The target is a bacterial transcriptional regulator of the Lrp/AsnC family, possibly just one domain of the full protein. The site of interest runs from a helical stretch, through a loop, into a strand.

Target sequence: MSVEAYVFIECDHSRSREVHDKLMKIAGVKEAKIVTGPYDIIAVVAASNFKVMGEVVISKIQKLNYVKRTLTNVIME

The binder was a nanobody, starting from this sequence: QVQLQESGGGLVQAGGSLRLSCAASGTIRRIINSGWYRQAPGKERELVASISSDGSTNYADSVKGRFTISRDNAKNTVYLQMNSLKPEDTAVYYCAVWELINSRRMQFMYYWGQGTQVTVSS

A model of the two together, with the target as the first chain:
């Protein structure tokens, strides 16, 4: 029906809370958590297909201020 | 890893043209989508144009008819031809790539370039 993914988000300047709050306003972002480790936030995202995921959902995440890089792992099950 | 390098920015008078280039280097696997984004002072980064691996293009309404995105697969380079430039096109322009880095695991990486300044004087 739809595709889902975990998105690992790297932010700069210790701005994780600001980015998290903006993430939760993006359609397609189901949840997001600030985490420890090499990435700052892990989000669960959904889209109708891979093209929409990349061009619409991930693109909106990536363009947020302080977002440096994202890694998307598609959920297989 | 993929590295992205933008070039072709600069100062130009309104009505003029510029051509931006984004060269991808390093270990390149399969690029699914490439795009140009821009960010003006005090504003959020916005999509300008994108091109998918199948050649499909998408443009922001504010640039339709004036900007053309294209790709040279042999050079792993994406271009943005910007015509009829306006002062409101002034921004840092960023190249971005969405790459399938592991097809068996369905893993994707989104990369930014460092940006190139475009300034359009009136």
């Amino acid at each position: 029906m739809s595709v889902e993914a975990y998105v690992f988000i790297e932010c700069d300047h210790s701005r994780s809370r600001e980015v998290h709050d903006k993430l939760m306003k993006i359609a397609g972002v189901k949840e997001a958590k600030i985490v420890t480790g090499p990435y700052d936030i892990i989000a669960v995202v959904a889209a109708s297909n891979f093209k929409v995921m990349g061009e619409v959902v991930i693109s909106k995440i990536q363009k947020l201020n302080y977002v440096k890089r994202t890694l998307t792992n598609v959920i297989m099950e | 890893q993929v590295q992205l390098q933008e070039s072709g920015g600069g100062l130009v008078q309104a009505g003029g043209s510029l051509r931006l280039s984004c060269a991808a280097s390093g270990t390149i696997r399969r690029i699914i989508n490439s795009g140009w984004y821009r960010q003006a002072p005090g504003k959020e980064r916005e999509l300008v144009a994108s091109i998918s691996s199948d050649g499909s293009t998408n443009y922001a309404d504010s640039v339709k008819g004036r900007f053309t995105i294209s790709r040279d697969n042999a050079k792993n380079t994406v271009y943005l031809q910007m015509n009829s430039l306006k002062p409101e096109d002034t921004a840092v322009y960023y190249c971005a790539v969405w790459e399938l880095i592991n097809s068996r695991r369905m893993q994707f990486m989104y990369y930014w370039g460092q940006g190139t300044q475009v300034t359009v004087s009136s």

Residues are numbered sequentially along each chain, not by an antibody scheme. All structures and binding outcomes here were computed, and none was measured.

The first mutant put asparagine in place of Tyr110 in the binder's CDR3. The starting design had no reliable docked position, so the tyrosine had no contacts to assign. For this change, the model expected binding to hold roughly level. The mutant did not dock convincingly either, and the start remained the running best.

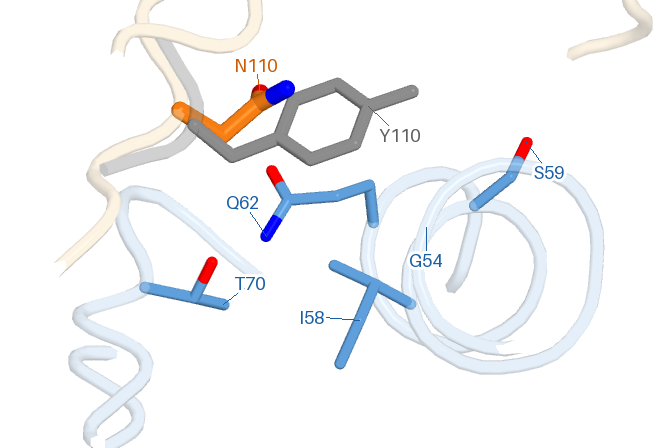
Asparagine (orange, the new side chain) in place of Tyr110 (gray, the old one), with target residues in blue, including Ile58, Gln62 and Thr70. Only one of the repeated predictions is pictured each time, with dashes for its possible hydrogen bonds; the text follows the consensus of the predictions, so the two can differ.

Next came alanine in place of Ser52 in CDR2, likewise without known contacts. After this change, the binder was predicted to bind much as before. Removing the hydroxyl left the docking uncertain, and alanine was not kept.

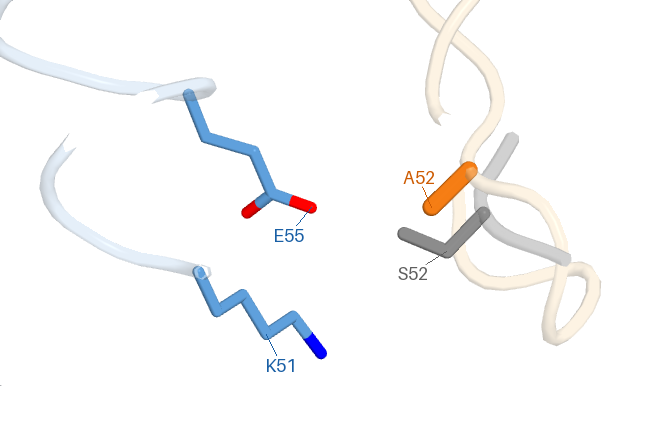
Alanine in place of Ser52, with target Lys51 and Glu55.

Glycine in place of Ser52 removed the same unplaced side chain altogether. Under this change, predicted binding was essentially unaffected. No clear binding mode emerged, and the start stayed.

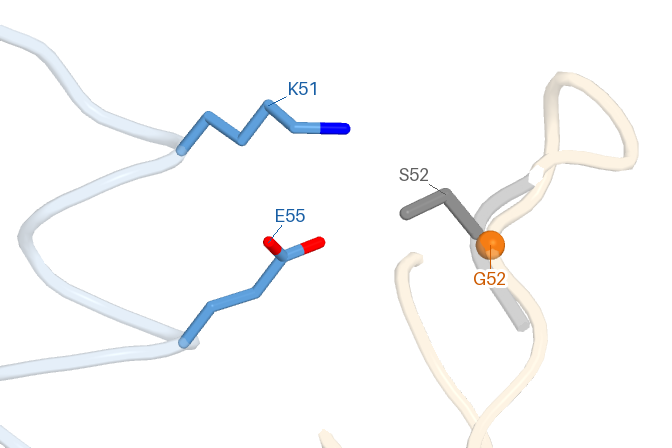
Glycine in place of Ser52, with target Lys51 and Glu55.

Isoleucine in place of Ser52 added hydrophobic bulk there instead. The model expected binding to hold about steady, and the change was dropped. With the docking still unresolved, these ties said little about what the position preferred.

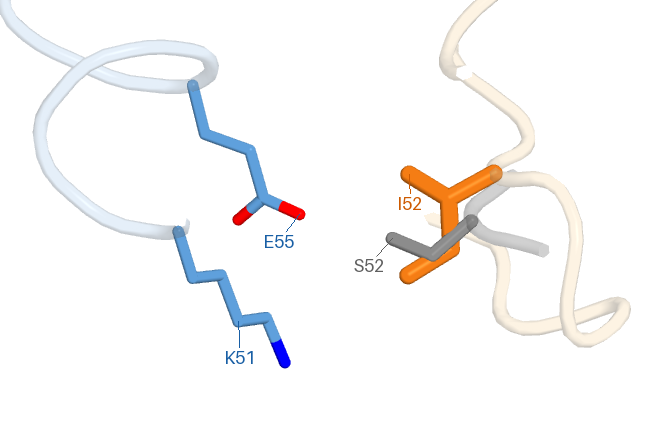
Isoleucine in place of Ser52, with target Lys51 and Glu55.

The next mutant had isoleucine in place of Asn33, a CDR1 residue with no established partner. After this change, the binder was predicted to bind tighter, and it became the running best. The complex now had a credible arrangement, with Ile33 resting against Gly54 and Glu55 of the target helix. Glycine leaves a helix surface exposed, and a branched nonpolar side chain probably covered that spot better than a polar amide.

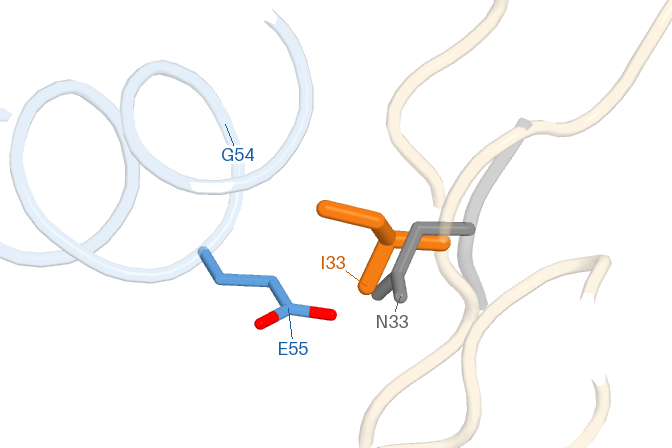
Isoleucine in place of Asn33, with target Gly54 and Glu55.

Serine in place of Ile101 altered a CDR3 residue that only grazed target Leu71. Under this change, predicted binding was worse, so isoleucine stayed. The model could no longer place the binder reliably. So faint a contact hardly explains that, though the isoleucine may have supported the loop's shape.

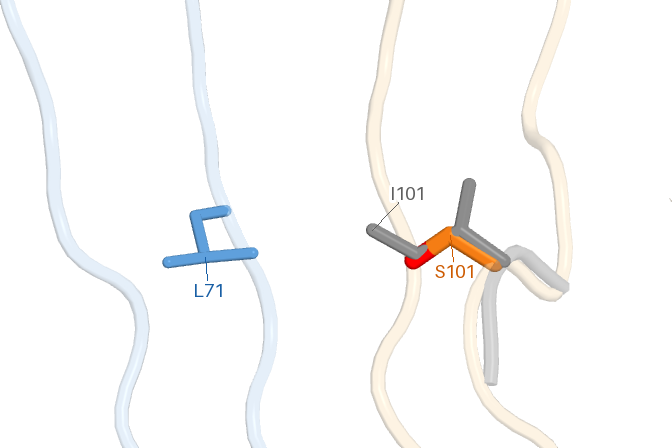
Serine in place of Ile101, with target Leu71.

Two CDR2 changes then came together: threonine in place of Asp54 and glutamate in place of Asn58. Asp54 had formed a salt bridge with target Lys51, while Asn58 had brushed target Glu55. For the pair, the model expected binding to fall, and neither was kept. The docking became uncertain. Losing the salt bridge or bringing an acid near Glu55 could each have hurt, and this mutant could not separate them.

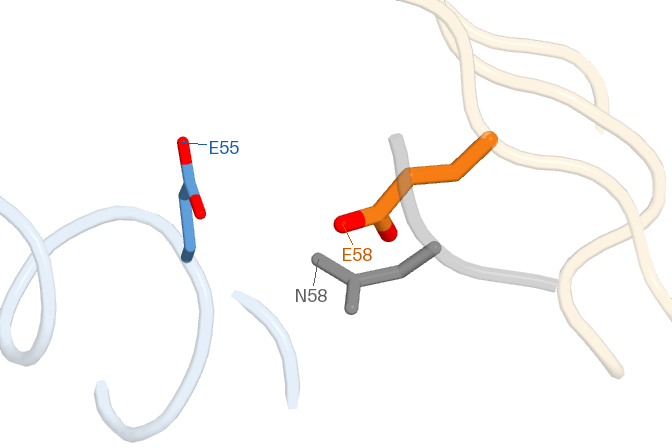
Glutamate in place of Asn58, with target Glu55.

Proline in place of Met106 changed a CDR3 residue that lay against target Phe50, Val74 and Met76 and shared a backbone hydrogen bond with Val74. After this change, the binder was expected to bind tighter, giving a new running best. Proline lost the Met76 contact but kept the others, while binder Gln107 gained contact with target Leu71 and binder Phe108 with target Phe50. The ring restricts the backbone, which plausibly held CDR3 in a shape suited to the target strand.

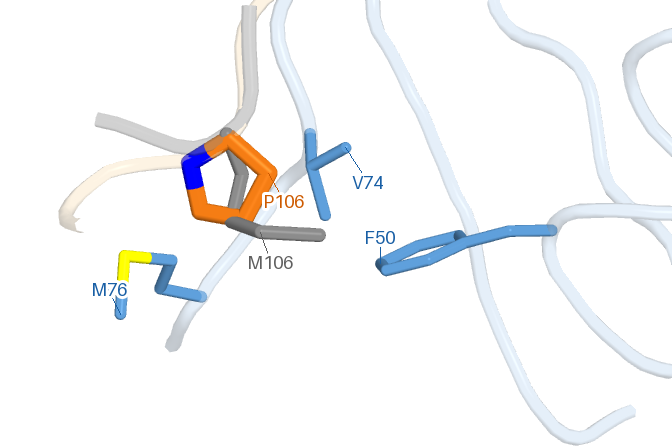
Proline in place of Met106, with target Phe50, Val74 and Met76.

The following mutant combined aspartate in place of Asn58 with methionine in place of Phe108. Asn58 had only skimmed target Glu55, whereas Phe108 had nestled against target Phe50, Thr72 and Val74, with a backbone hydrogen bond to Thr72. Under these changes, predicted binding was far worse, and both were discarded. No dependable complex remained. The missing aromatic ring, the new acid near Glu55, or both could have been responsible.

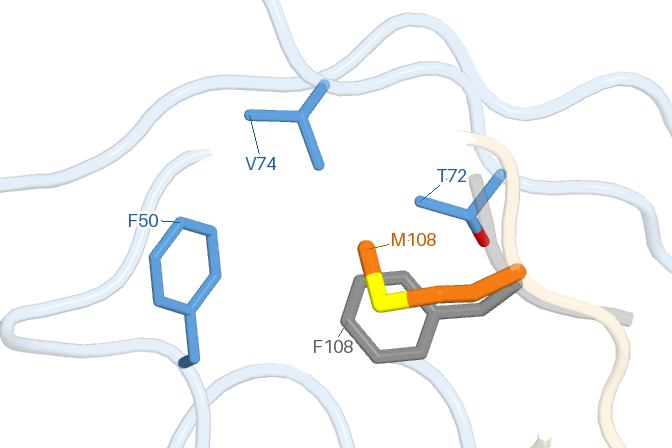
Methionine in place of Phe108, with target Phe50, Thr72 and Val74.

Proline in place of Ser52 revisited that position, where the serine now hydrogen-bonded to target Glu55. For this change, the model expected binding to fall, so serine stayed. Proline still touched Glu55 but could not donate a hydrogen bond, and its ring may also have strained CDR2.

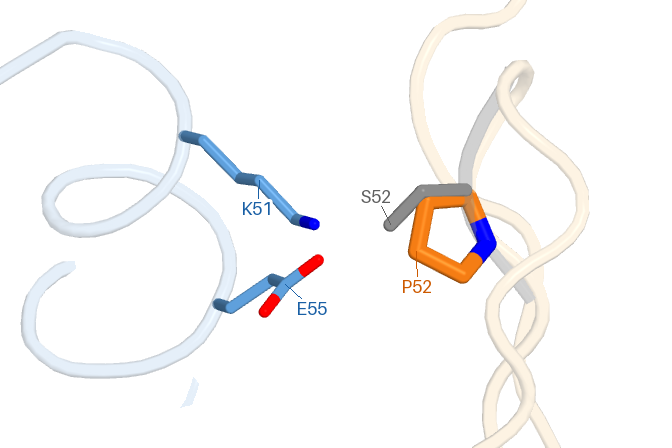
Proline in place of Ser52, with target Lys51 and Glu55.

Lysine in place of Ser52 traded that same bond to target Glu55 for a long, positive side chain. After this change, the binder was predicted to bind far more loosely, and it was rejected. The model found no trustworthy placement. Although lysine might seem a natural partner for glutamate, it may have been too long for the space or repelled by target Lys51.

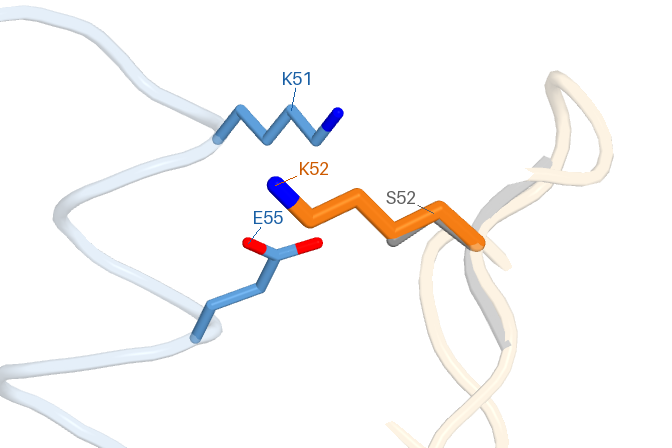
Lysine in place of Ser52, laid onto the earlier design's pose, with target Lys51 and Glu55.

Serine in place of Asp54 changed the binder's salt-bridge partner for target Lys51, this time alone. Under this change, predicted binding was much worse, and aspartate was retained. The binder lost its defined position, suggesting that a neutral hydroxyl could not replace the charge pair. That fitted the earlier threonine mutant, though the contacts did not explain why the double change cost less.

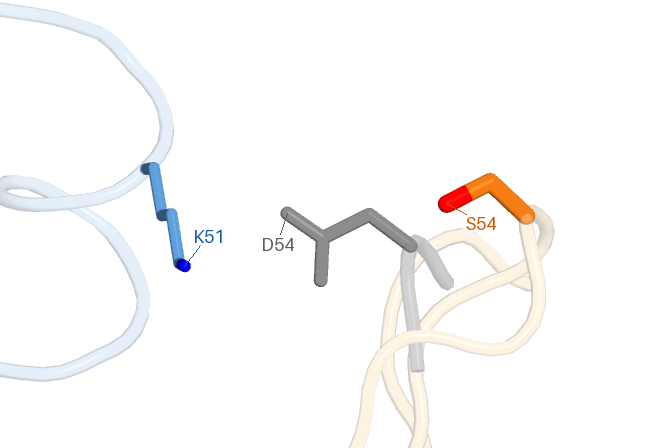
Serine in place of Asp54, with target Lys51.

Histidine in place of Arg105 then came with phenylalanine in place of Tyr110, both in CDR3. Arg105 had leaned on target Met76. Tyr110 had lain against target Ile58 and Gln62, with a backbone hydrogen bond to Thr70. For this pair, the model expected binding to rise, and the mutant became the running best.

His105 made no lasting target contact, while Phe110 kept the tyrosine's contacts. Binder Ile33 moved from target Glu55 to Ile58, and binder Ser52 lost its bond to Glu55. In the framework, Tyr37 traded a hydrogen bond to target Ser59 for one to the Ile58 backbone, and Arg45 gained one to the target Gln62 backbone. Shedding the tyrosine hydroxyl may have eased the fit around nonpolar Ile58, but neither change could be credited alone.

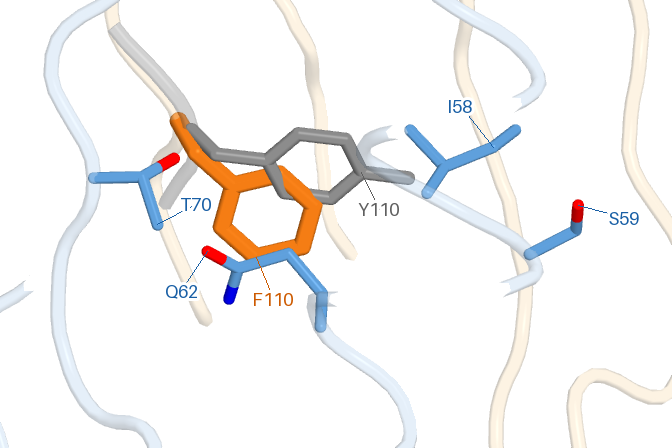
Phenylalanine in place of Tyr110, with target Ile58, Ser59, Gln62 and Thr70.

Arginine in place of Phe108 replaced the ring that sat against target Phe50, Thr72 and Val74, at the residue whose backbone bonded to Thr72. After this change, the binder was expected to bind far more loosely, so it was dropped. The docking was no longer reliable, probably because a charged group suited this largely hydrophobic patch poorly.

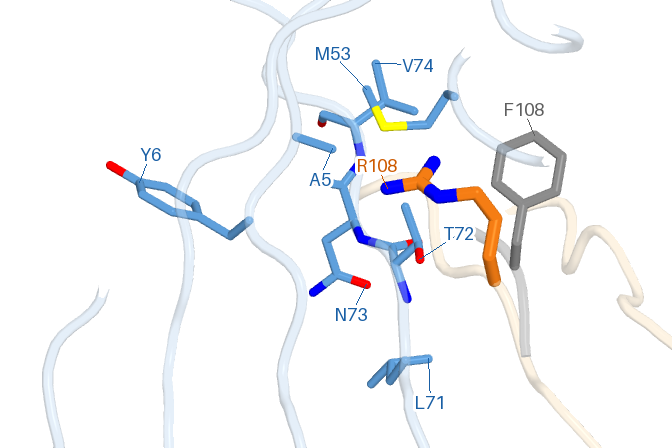
Arginine in place of Phe108, laid onto the earlier design's pose, with target residues including Met53, Thr72 and Val74.

Glutamine in place of Phe108 set a neutral amide against those same target residues. Under this change, predicted binding was far worse, and phenylalanine stayed. Again no clear complex formed, so charge alone seemed not to be the problem. Together with the arginine and, less cleanly, the methionine mutant, this pointed to a need for the flat, nonpolar ring.

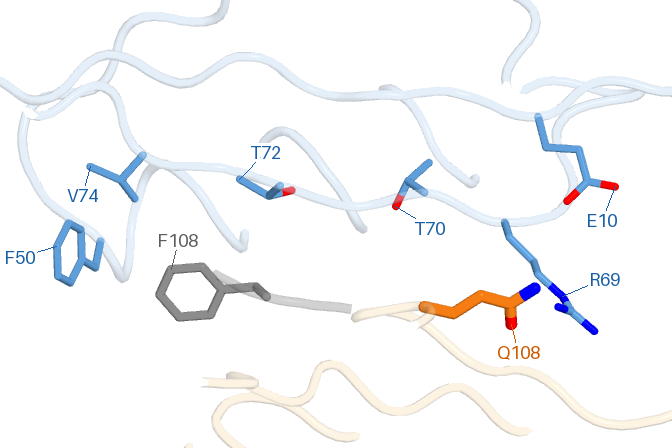
Glutamine in place of Phe108, laid onto the earlier design's pose, with target residues including Phe50, Thr72 and Val74.

Alanine in place of Met109 shortened a CDR3 side chain that had rested on target Leu71. For this change, the model expected binding to rise, and it was carried forward. Ala109 only brushed target Thr70 and Leu71, while binder Ile33 regained contact with target Glu55. The contacts did not readily explain the gain, though a smaller side chain may have let the neighbouring phenylalanines settle better.

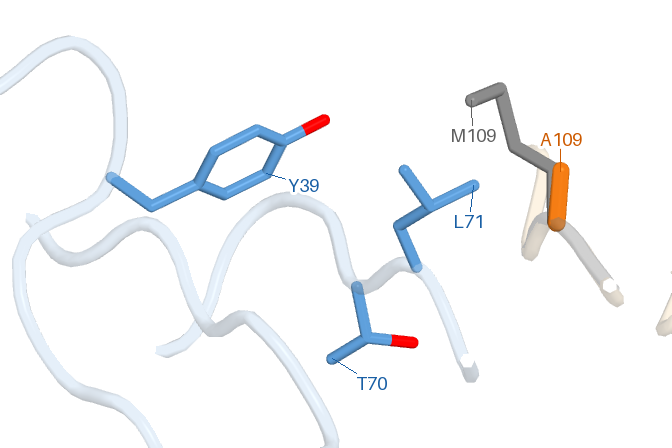
Alanine in place of Met109, with target Tyr39, Thr70 and Leu71.

Methionine in place of Pro106 restored the original residue. The proline was by then touching target Phe50, Val74 and Met76, with a backbone hydrogen bond to Val74. After this change, the binder was predicted to bind more loosely, so proline stayed. Methionine only skimmed target Thr72, Asn73 and Val74, and the binder shifted. Binder Ile33 left target Gly54 and Ile58 for Lys51, while binder Tyr37 swapped its bond to the target Ile58 backbone for one to the Glu55 backbone and met Ser59. Proline had thus been preferred in two backgrounds, supporting the idea that its rigidity helped position the binder.

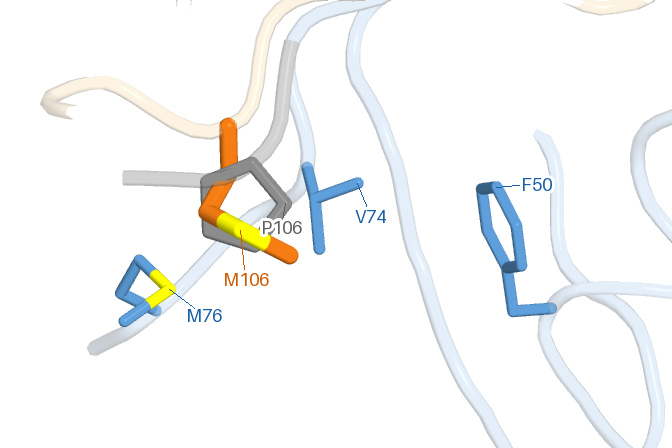
Methionine in place of Pro106, with target Phe50, Val74 and Met76.

The best design overall was the mutant that introduced Ala109, which also carried Ile33, His105, Pro106 and Phe110. It was predicted to bind far better than the start, through a confidently modelled interface.

Final sequence: QVQLQESGGGLVQAGGSLRLSCAASGTIRRIIISGWYRQAPGKERELVASISSDGSTNYADSVKGRFTISRDNAKNTVYLQMNSLKPEDTAVYYCAVWELINSRHPQFAFYWGQGTQVTVSS

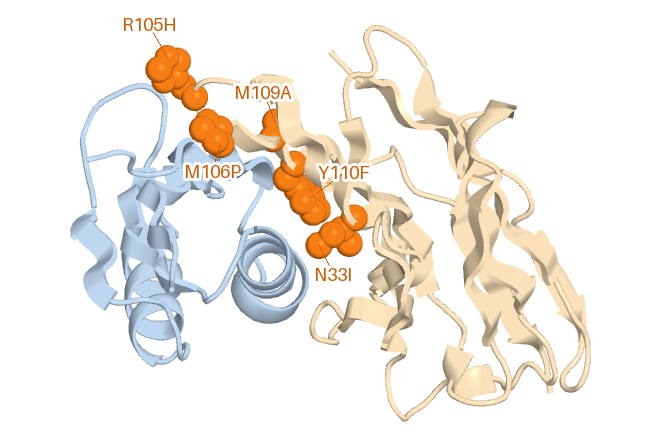
The whole final complex, with the target pale blue, the binder pale orange and side chains that differ from the start as orange spheres.

Taken together, the predictions favored a CDR3 running along the target strand, with backbone hydrogen bonds from binder Pro106, Phe108 and Phe110 to target Val74, Thr72 and Thr70, respectively. They favored rigid proline at binder position 106, an aromatic ring at 108 against target Phe50 and Val74, and small alanine at 109. Phenylalanine suited binder position 110, though it arrived only alongside His105.

On the target helix, the predictions favored nonpolar cover of Gly54 and Ile58 by binder Ile33, and an acid at binder position 54 facing target Lys51. Binder Trp98 also lay on this helix, while framework Tyr37, Gln39 and Arg45 hydrogen-bonded to the helix end and following loop, but none of these was varied.

The predictions argued against polar or charged side chains at binder position 108, removing the charge at 54, proline or lysine at 52, and serine at 101. Acids at binder position 58 were suspect too, although they were never tried alone.